# Reshaping a Minibinder Strand Against S-Adenosylmethionine Decarboxylase Proenzyme

The target is S-adenosylmethionine decarboxylase proenzyme from Paraglaciecola; the sequence shown may be one domain of it.

Target sequence: MQNNYTPGKHLLLDLYQARNLSDISSVEQALMEAASACDAIVLQKNFHSFGEEQGITGMLLLSESHISIHTWPESHFAAVDIFMCGNCDPNLALAPIKKHFCPERVDVREFDRGTLLKKPLQIDGSI

Starting minibinder sequence: GNYDIAEERAEELAREAIAEYEAESEEEDEFKIIIIRFERRGEYNVVATVYRNGKEIAVFYIDEDGNEVEQ

Folding the sequences together gives this model.
């Protein structure tokens, strides 16, 4: 019997030689499509442009998770953070992110969150 | 520099696939390679996808030792 309770999976994506990094509407669309690919429910969105041809920072607040991004158009680089809870698989976001940002390389690091959480298997409140 | 045996192998396979297409075609095609490096639990793998004129023509899965594997 396996008792694997994990509240979430976290992906850190580093996008190299990426495009479409300075248009706030385009960046927002990319994250909205990423959330949709994961069947995630978007509660709020908050995006900020640091100026013409400059980077974007933004976040989608999801019902049980989030997606965030920071872009550096001058370096052709973006950092994306995807945290998903429940039965959502954040790896499904990779396709729309590849499509929107057209990178030459993506480094993906994946972490399980809460791996030490276990349900009590014996008497409650004892040894 | 920092480089990865699996990534080097993935690029090699991708470029060989492109060379095979170019040898069989007289048209000027646009090729793109997208490399994804995954790191999970201290292990990693690389996936290389080759596009010809925007259409996927090959995908290679490479384990951390540089061996081509199935998905």
């Amino acid at each position: 019997m396996q008792n694997n309770y994990t509240p979430g999976k976290h992906l850190l994506l580093d996008l190299y030689q990426a495009r479409n990094l300075s248009d706030i509407s385009s960046v927002e669309q990319a994250l909205m499509e990423a959330a949709s690919a994961c069947d995630a429910i978007v509660l709020q969105k908050n995006f900020h442009s640091f100026g013409e041809e400059q980077g974007i920072t933004g976040m989608l607040l999801l019902s049980e998770s989030h997606i965030s991004i920071h872009t550096w158009p001058e370096s052709h680089f973006a950092a994306v953070d995807i945290f998903m809870c429940g039965n959502c698989d954040p790896n499904l976001a990779l396709a729309p992110i590849k499509k929107h940002f057209c990178p030459e390389r993506v480094d993906v690091r994946e972490f399980d969150r809460g791996t030490l959480l276990k349900k009590p298997l014996q008497i409650d409140g004892s040894i | 520099g920092n480089y990865d045996i699996a990534e080097e192998r993935a690029e090699e396979l991708a470029r060989e696939a492109i060379a095979e297409y170019e040898a069989e075609s007289e048209e000027e095609d646009e090729f793109k390679i997208i490399i994804i490096r995954f790191e999970r639990r201290g292990e990693y793998n690389v996936v290389a996808t080759v596009y010809r004129n925007g259409k996927e023509i090959a995908v290679f899965y490479i384990d951390e030792d540089g061996n081509e594997v199935e998905q």

All structures and outcomes described here were computed by a structural model, not measured; they are likely, but unverified.

## Lysine 32 to tyrosine, glutamate 39 to leucine, tyrosine 51 to proline

The first mutant carried three replacements. On the binder's first strand, Lys32 packed on the target's Cys102 and hydrogen-bonded to its backbone, while Glu39 packed on Arg109 and paired backbone to backbone with Val108 and Glu110. On the second strand, Tyr51 hydrogen-bonded to the target's Lys98.

Predicted binding was reduced, and the starting design remained the working design. Tyr32 still reached the target, at Cys102 and Pro103, and Leu39 packed on Asp107 and Arg109, but Pro51 made no lasting contact. Proline's side chain cannot hydrogen-bond, which probably explains the lost link to Lys98. How much each replacement contributed is unknown.

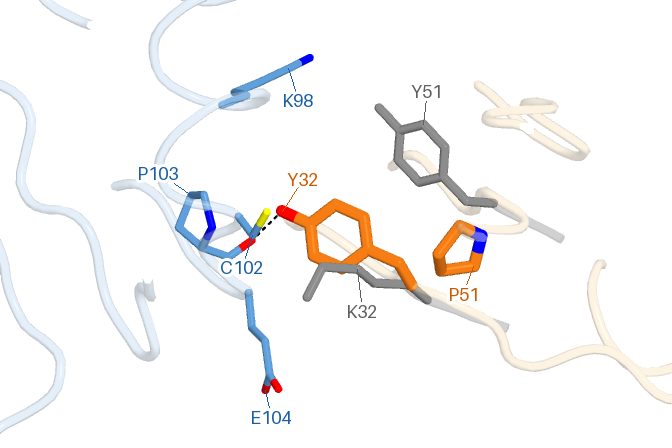
Close-up of lysine 32 to tyrosine and tyrosine 51 to proline, with the old side chains gray, the new ones orange and the target's Lys98, Cys102, Pro103 and Glu104 blue. Each close-up shows one of several predicted models, with close polar atoms joined by dashes; the text follows the consensus of the predictions, so the two can differ.

## Arginine 40 to glycine

Arg40, near the end of the first strand, packed on the target's Glu110 and formed a salt bridge with it. Here it was replaced alone.

The mutant was predicted to be deleterious and was set aside. Gly40 has no side chain to offer, and it touched nothing on the target. The neighbouring Arg41 turned to Glu110 and Asn91 but gave up its own salt bridge with Asp112. The likely reason for the loss is simple: one positive charge was now doing the work of two.

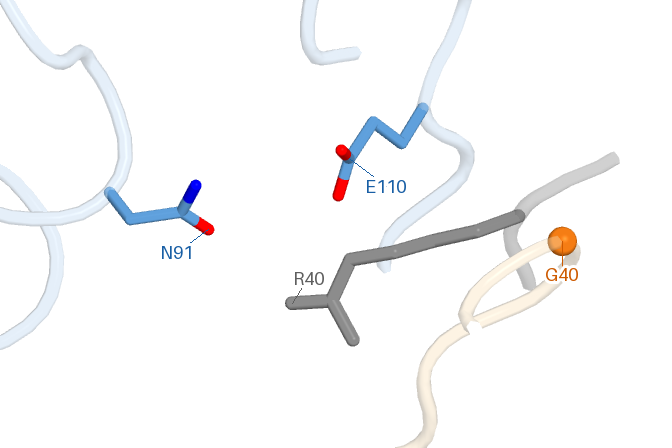
Close-up of arginine 40 to glycine, with the target's Asn91 and Glu110.

## Arginine 37 to leucine, phenylalanine 38 to valine, glutamate 39 to tyrosine

This mutant changed three consecutive residues in the middle of the first strand. Arg37 paired through its backbone with the target's Val106 and Val108, with its side chain near the like-charged Arg105. Phe38 packed on Leu94 and Val108. Glu39 packed on Arg109 and paired through its backbone with Val108 and Glu110.

These replacements were expected to hurt affinity badly, so the working design stood. The model could not place the mutant reliably on the target, so there are no new contacts to interpret, and the blame cannot be divided among the three.

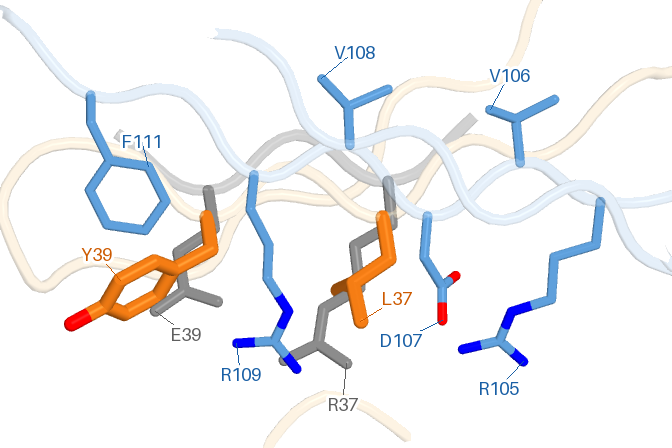
Close-up of arginine 37 to leucine and glutamate 39 to tyrosine, with the target's Arg105, Val106, Asp107, Val108, Arg109 and Phe111.

## Arginine 40 to glutamate

Position 40 came up again, this time with a reversal of charge. In the working design, Arg40 still packed on the target's Glu110 and formed a salt bridge with it.

Predicted binding was again reduced, and the mutant was dropped. Glu40 stayed packed against Glu110, but two negative charges now sat close together. That repulsion probably outweighed a new salt bridge between the binder's Glu39 and the target's Arg109.

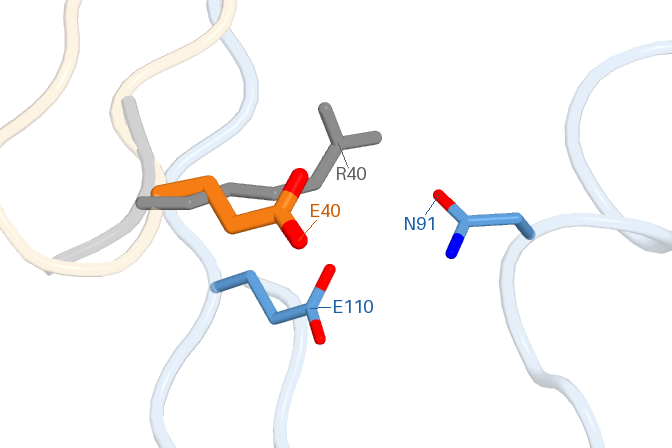
Close-up of arginine 40 to glutamate, with the target's Asn91 and Glu110.

## Arginine 37 to lysine

Arg37 was next replaced alone, by another positively charged residue. The original side chain lay near the target's Arg105, and its backbone paired with Val106 and Val108.

The change was predicted to be neutral, and the working design was kept. Lys37 preserved both backbone pairings, and the close approach to Arg105 was no longer seen. With charge and backbone contacts both retained, an unchanged result is unsurprising.

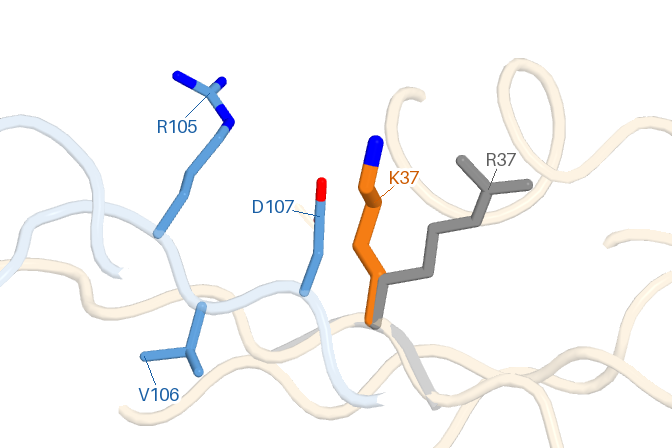
Close-up of arginine 37 to lysine, with the target's Arg105, Val106 and Asp107.

## Phenylalanine 38 to aspartate, glutamate 39 to isoleucine, tyrosine 51 to methionine

Three replacements were made together. Phe38 packed on the target's Leu94 and Val108; Glu39 packed on Arg109 and paired through its backbone with Val108 and Glu110; Tyr51 hydrogen-bonded to Lys98.

A large loss of predicted binding followed, and the mutant was not carried forward. The model offered no dependable placement on the target. Putting a charged aspartate where an aromatic ring had met nonpolar side chains may well have contributed, but the replacements were not separated.

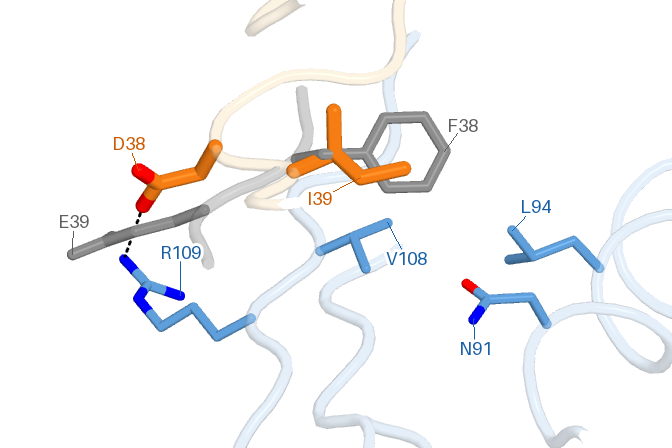
Close-up of phenylalanine 38 to aspartate and glutamate 39 to isoleucine, with the target's Asn91, Leu94, Val108 and Arg109.

## Glutamate 26 to aspartate

Glu26 sits in a loop of the binder, away from the interface, and had no steady contact with the target. Its replacement keeps the negative charge on a shorter side chain.

This mutant was predicted to be beneficial and became the working design. Asp26 did not touch the target either, so the contacts do not explain the gain. An effect on the binder's own fold is possible, but nothing here shows it.

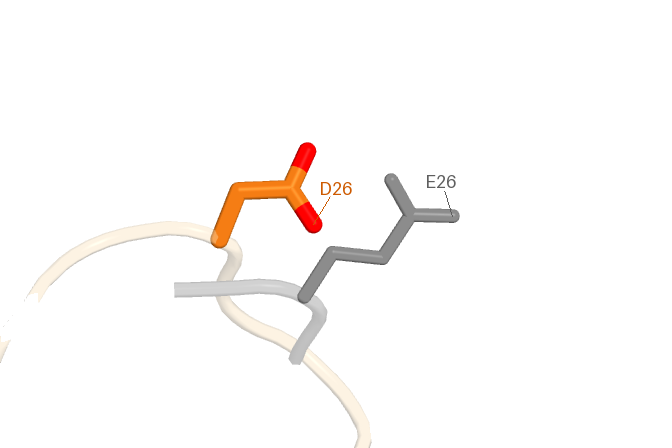
Close-up of glutamate 26 to aspartate, with no target residue near enough to be drawn.

## Asparagine 45 to threonine

Asn45, on the second strand, likewise made no steady contact with the target. Threonine is also polar, but is branched close to the backbone.

The replacement was expected to enhance affinity, and it joined aspartate 26 in the working design. Thr45 touched nothing on the target. The changes listed elsewhere were, if anything, unfavourable: Arg41 came near the target's like-charged Lys9, and Ile36 no longer packed on Val108. The contacts therefore leave the improvement unexplained.

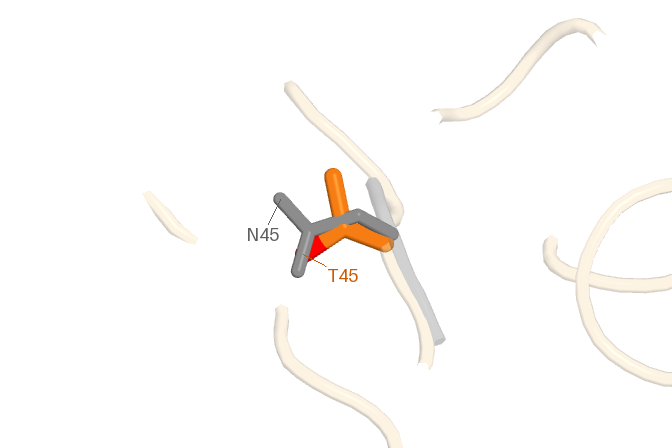
Close-up of asparagine 45 to threonine, with no target residue near enough to be drawn.

## Isoleucine 33 to methionine

Ile33, on the first strand, only grazed the target's Glu104. Methionine is nonpolar too, but longer and more flexible.

Predicted binding fell sharply, and the working design was retained. Met33 grazed Glu104 just as its predecessor had. The differences lay elsewhere: Glu11 lost its salt bridge with the target's Arg105, Ile35 its packing on the same residue, and Arg37 its salt bridge with Asp107. Methionine may fit the binder's own packing less well, shifting the residues around it.

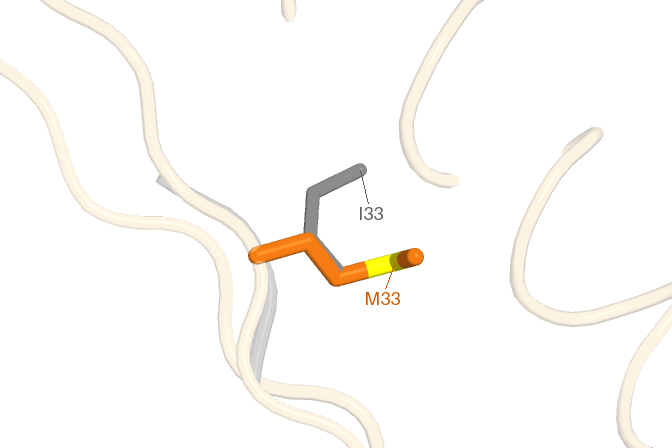
Close-up of isoleucine 33 to methionine, with no target residue near enough to be drawn.

## Lysine 32 to glutamate, isoleucine 33 to leucine, arginine 40 to alanine

Lys32 hydrogen-bonded to the backbone of the target's Cys102 and packed on that residue. Ile33 made only slight contact with Glu104. Arg40 hydrogen-bonded to Asn91, packed on Glu110 and formed a salt bridge with it. All three were replaced at once.

The combination was predicted to be strongly deleterious and went no further. No reliable placement emerged. Alanine cannot supply the charge that arginine 40 had offered Glu110, a probable part of the loss, though the other two replacements cannot be excused.

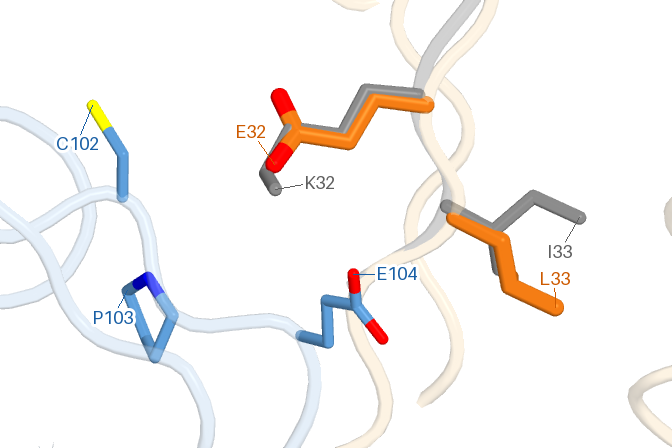
Close-up of lysine 32 to glutamate and isoleucine 33 to leucine, laid onto the earlier design's pose, with the target's Cys102, Pro103 and Glu104.

## Arginine 37 to methionine

In the working design, Arg37 now formed a salt bridge with the target's Asp107, packed on Asp107 and Arg105, and kept its backbone pairing with Val106 and Val108. Methionine is also long, but uncharged.

The replacement was expected to reduce affinity, and the working design did not change. Met37 kept the backbone pairing and the packing on Asp107, but not the salt bridge. Losing the positive charge beside Asp107 is the likeliest cause, in keeping with the neutral result for lysine.

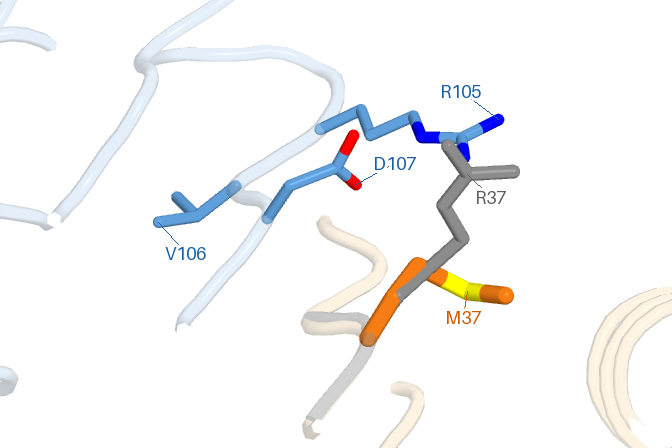
Close-up of arginine 37 to methionine, with the target's Arg105, Val106 and Asp107.

## Isoleucine 35 to leucine

Ile35 lies mid-strand, pairing backbone to backbone with the target's Glu104 and Val106 and packing on Arg105. Leucine is the same size but branches differently.

This mutant was predicted to be deleterious and was rejected. Leu35 kept the backbone pairing but lost the packing on Arg105. The altered shape of the side chain probably accounts for that.

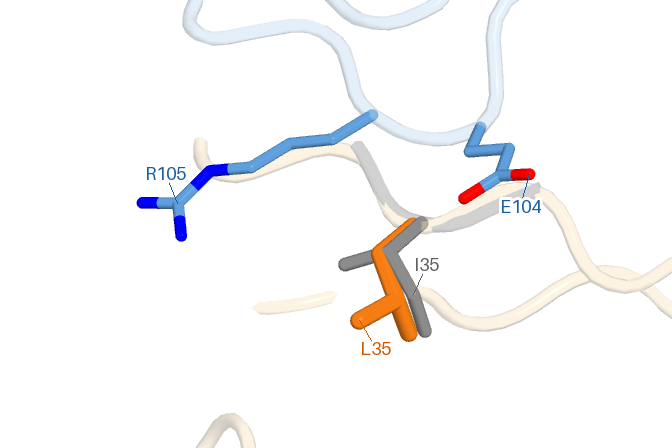
Close-up of isoleucine 35 to leucine, with the target's Glu104 and Arg105.

## Isoleucine 34 to valine

Ile34 packed on the target's Lys98 and Pro103. Valine is nonpolar as well, but smaller.

Predicted binding was essentially unchanged, and the working design stayed as it was. Val34 made only light contact with Lys98, Pro103 and Glu104, and Arg37 no longer packed on Asp107. The smaller side chain reaches less far, yet the model assigned this little cost.

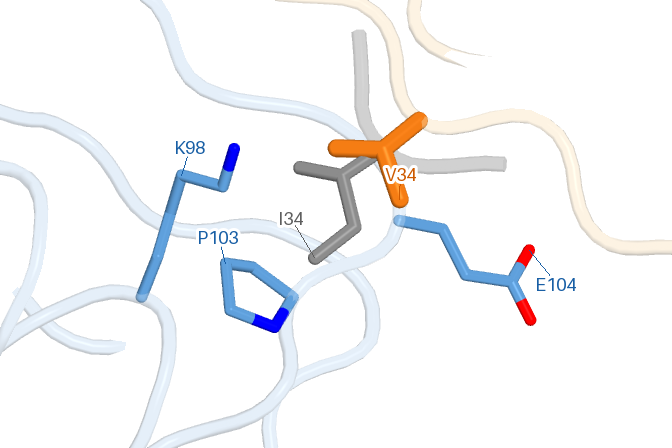
Close-up of isoleucine 34 to valine, with the target's Lys98, Pro103 and Glu104.

## Lysine 32 to isoleucine, glutamate 39 to leucine, arginine 40 to phenylalanine

This mutant exchanged three charged residues for nonpolar ones. Lys32 served the target's Cys102, through packing and a backbone hydrogen bond. Glu39 packed on Arg109 and paired through its backbone with Val108 and Glu110. Arg40 contacted Asn91 and Glu110.

The set was expected to hurt binding severely, leaving the working design in place. The model reached no trustworthy placement. Removing charge next to a charged stretch of the target is a plausible cause, but the individual effects remain unknown.

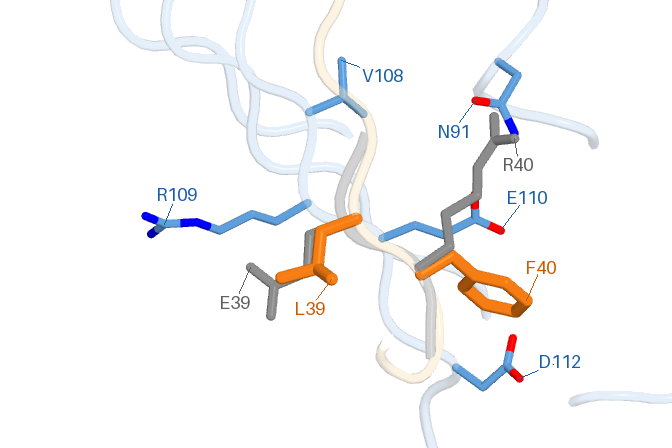
Close-up of glutamate 39 to leucine and arginine 40 to phenylalanine, with the target's Asn91, Val108, Arg109, Glu110 and Asp112.

## Isoleucine 34 to leucine, glutamate 39 to lysine, threonine 49 to glutamate

Ile34 packed on the target's Lys98 and Pro103. Glu39 packed on Arg109 and paired through its backbone with Val108 and Glu110. Thr49, on the second strand, made slight contact with Lys98.

Together the replacements were predicted to improve binding, and all three entered the working design. Leu34 packed on Lys98, Pro103, Glu104 and Arg105. Lys39 kept the contacts of its predecessor, and Glu49 formed a salt bridge with Lys98, while Tyr51 lost its hydrogen bond there. The new pairing of opposite charges probably helped, though the credit cannot be assigned.

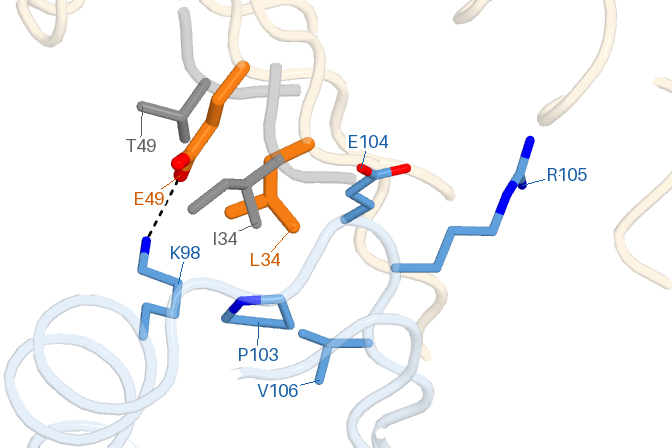
Close-up of isoleucine 34 to leucine and threonine 49 to glutamate, with the target's Lys98, Pro103, Glu104, Arg105 and Val106.

## Leucine 34 to phenylalanine, phenylalanine 38 to arginine, arginine 41 to glutamine

Leu34 packed on the target's Lys98, Pro103, Glu104 and Arg105; Phe38 packed on Leu94 and Val108; and Arg41, in the loop after the strand, formed a salt bridge with Asp112.

Predicted binding was greatly reduced, and the mutant was discarded. Even so, Phe34 kept its neighbours and added Val106, Arg38 reached Asn91, Val108 and Glu110, and Gln41 hydrogen-bonded to Asp112. Arg38 did give up the nonpolar contact with Leu94, but the contacts do not account for so large a loss.

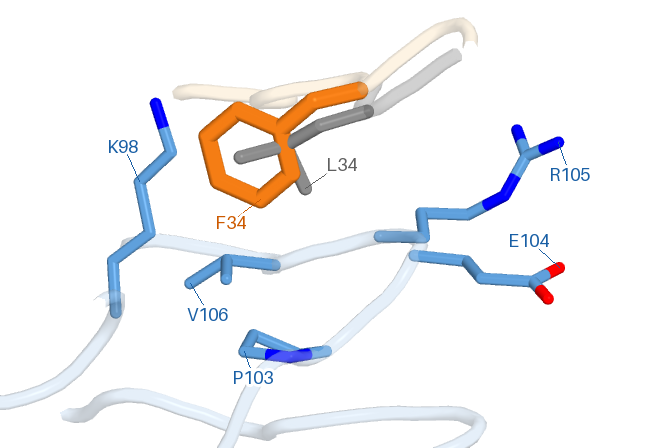
Close-up of leucine 34 to phenylalanine, with the target's Lys98, Pro103, Glu104, Arg105 and Val106.

## Phenylalanine 38 to tyrosine

Phe38 was then replaced alone. It packed on the target's Leu94 and Val108; tyrosine keeps the aromatic ring and adds a hydroxyl group.

The change was predicted to be neutral, and phenylalanine stayed in the working design. Tyr38 packed on Val108 but not Leu94, which Ile36 now covered, while Arg40 lost its salt bridge with Glu110. Keeping the ring probably preserved most of what this position provides.

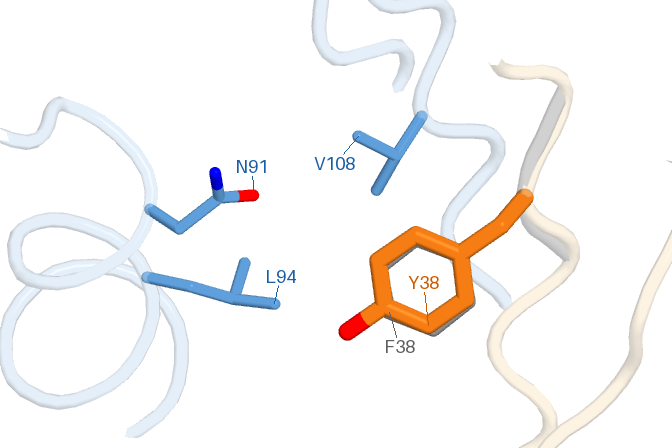
Close-up of phenylalanine 38 to tyrosine, with the target's Asn91, Leu94 and Val108.

## Isoleucine 35 to threonine

Ile35 still paired through its backbone with the target's Glu104 and Val106 and packed on Arg105. Threonine is also branched, but smaller and polar.

This replacement was expected to reduce affinity greatly, and it was not adopted. Thr35 kept the backbone pairing but not the packing on Arg105, and Lys32 lost its hydrogen bond to the backbone of Pro103. A smaller, more polar side chain probably cannot replace isoleucine's nonpolar bulk.

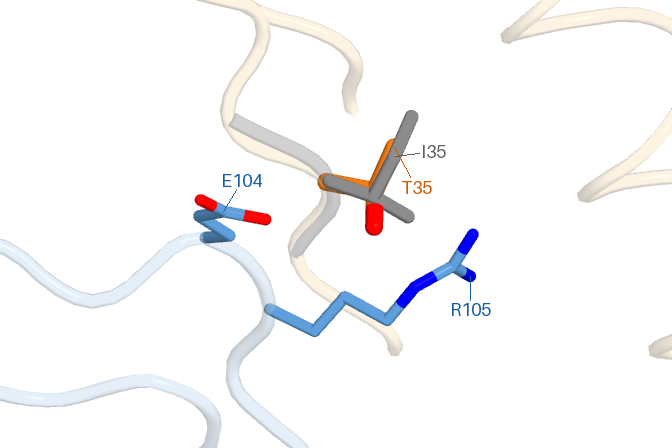
Close-up of isoleucine 35 to threonine, with the target's Glu104 and Arg105.

The best design overall was therefore the one carrying aspartate 26, leucine 34, lysine 39, threonine 45 and glutamate 49, with predicted binding far better than at the start.

Final minibinder sequence: GNYDIAEERAEELAREAIAEYEAESDEEDEFKILIIRFKRRGEYTVVAEVYRNGKEIAVFYIDEDGNEVEQ

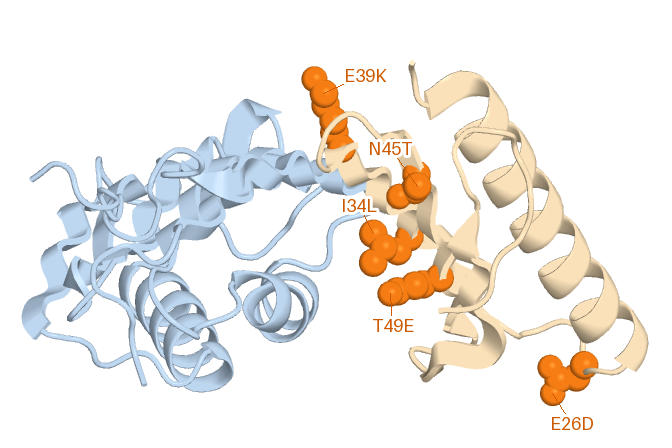
The whole final complex, with the target pale blue, the binder pale orange and the side chains that differ from the start shown as orange spheres.

## What this target wants from a binder

The predictions favor a binder strand, residues 32 to 40, laid along the target's edge from Cys102 to Glu110, with side chains matched to a surface that alternates in charge.

Position 40 wants arginine, facing the target's Glu110: glycine and glutamate were each worse alone. Position 37 wants a positive charge near Asp107, where lysine served as well as arginine and methionine did not. Position 35 wants isoleucine, since both leucine and threonine cost predicted binding. Position 33 also favors isoleucine, despite its slight contact with the target. Position 38 wants an aromatic ring, either phenylalanine or tyrosine; the other residues tried there failed, but only in combinations.

Other lessons are less certain. Position 34 accepts medium-sized nonpolar side chains, with leucine part of a successful set. Lysine 39 and glutamate 49 arrived in that same set, the latter opposite Lys98. Keeping lysine 32 and arginine 41 seems prudent, though their replacements were never tested alone.

What to avoid, above all, is a negative charge facing Glu110 or the loss of positive charge beside Asp107. Nonpolar replacements at position 39 are also suspect, though they were tried only in groups. Finally, the gains from aspartate 26 and threonine 45 show that positions away from the interface can matter to the prediction, even when the contacts do not say why.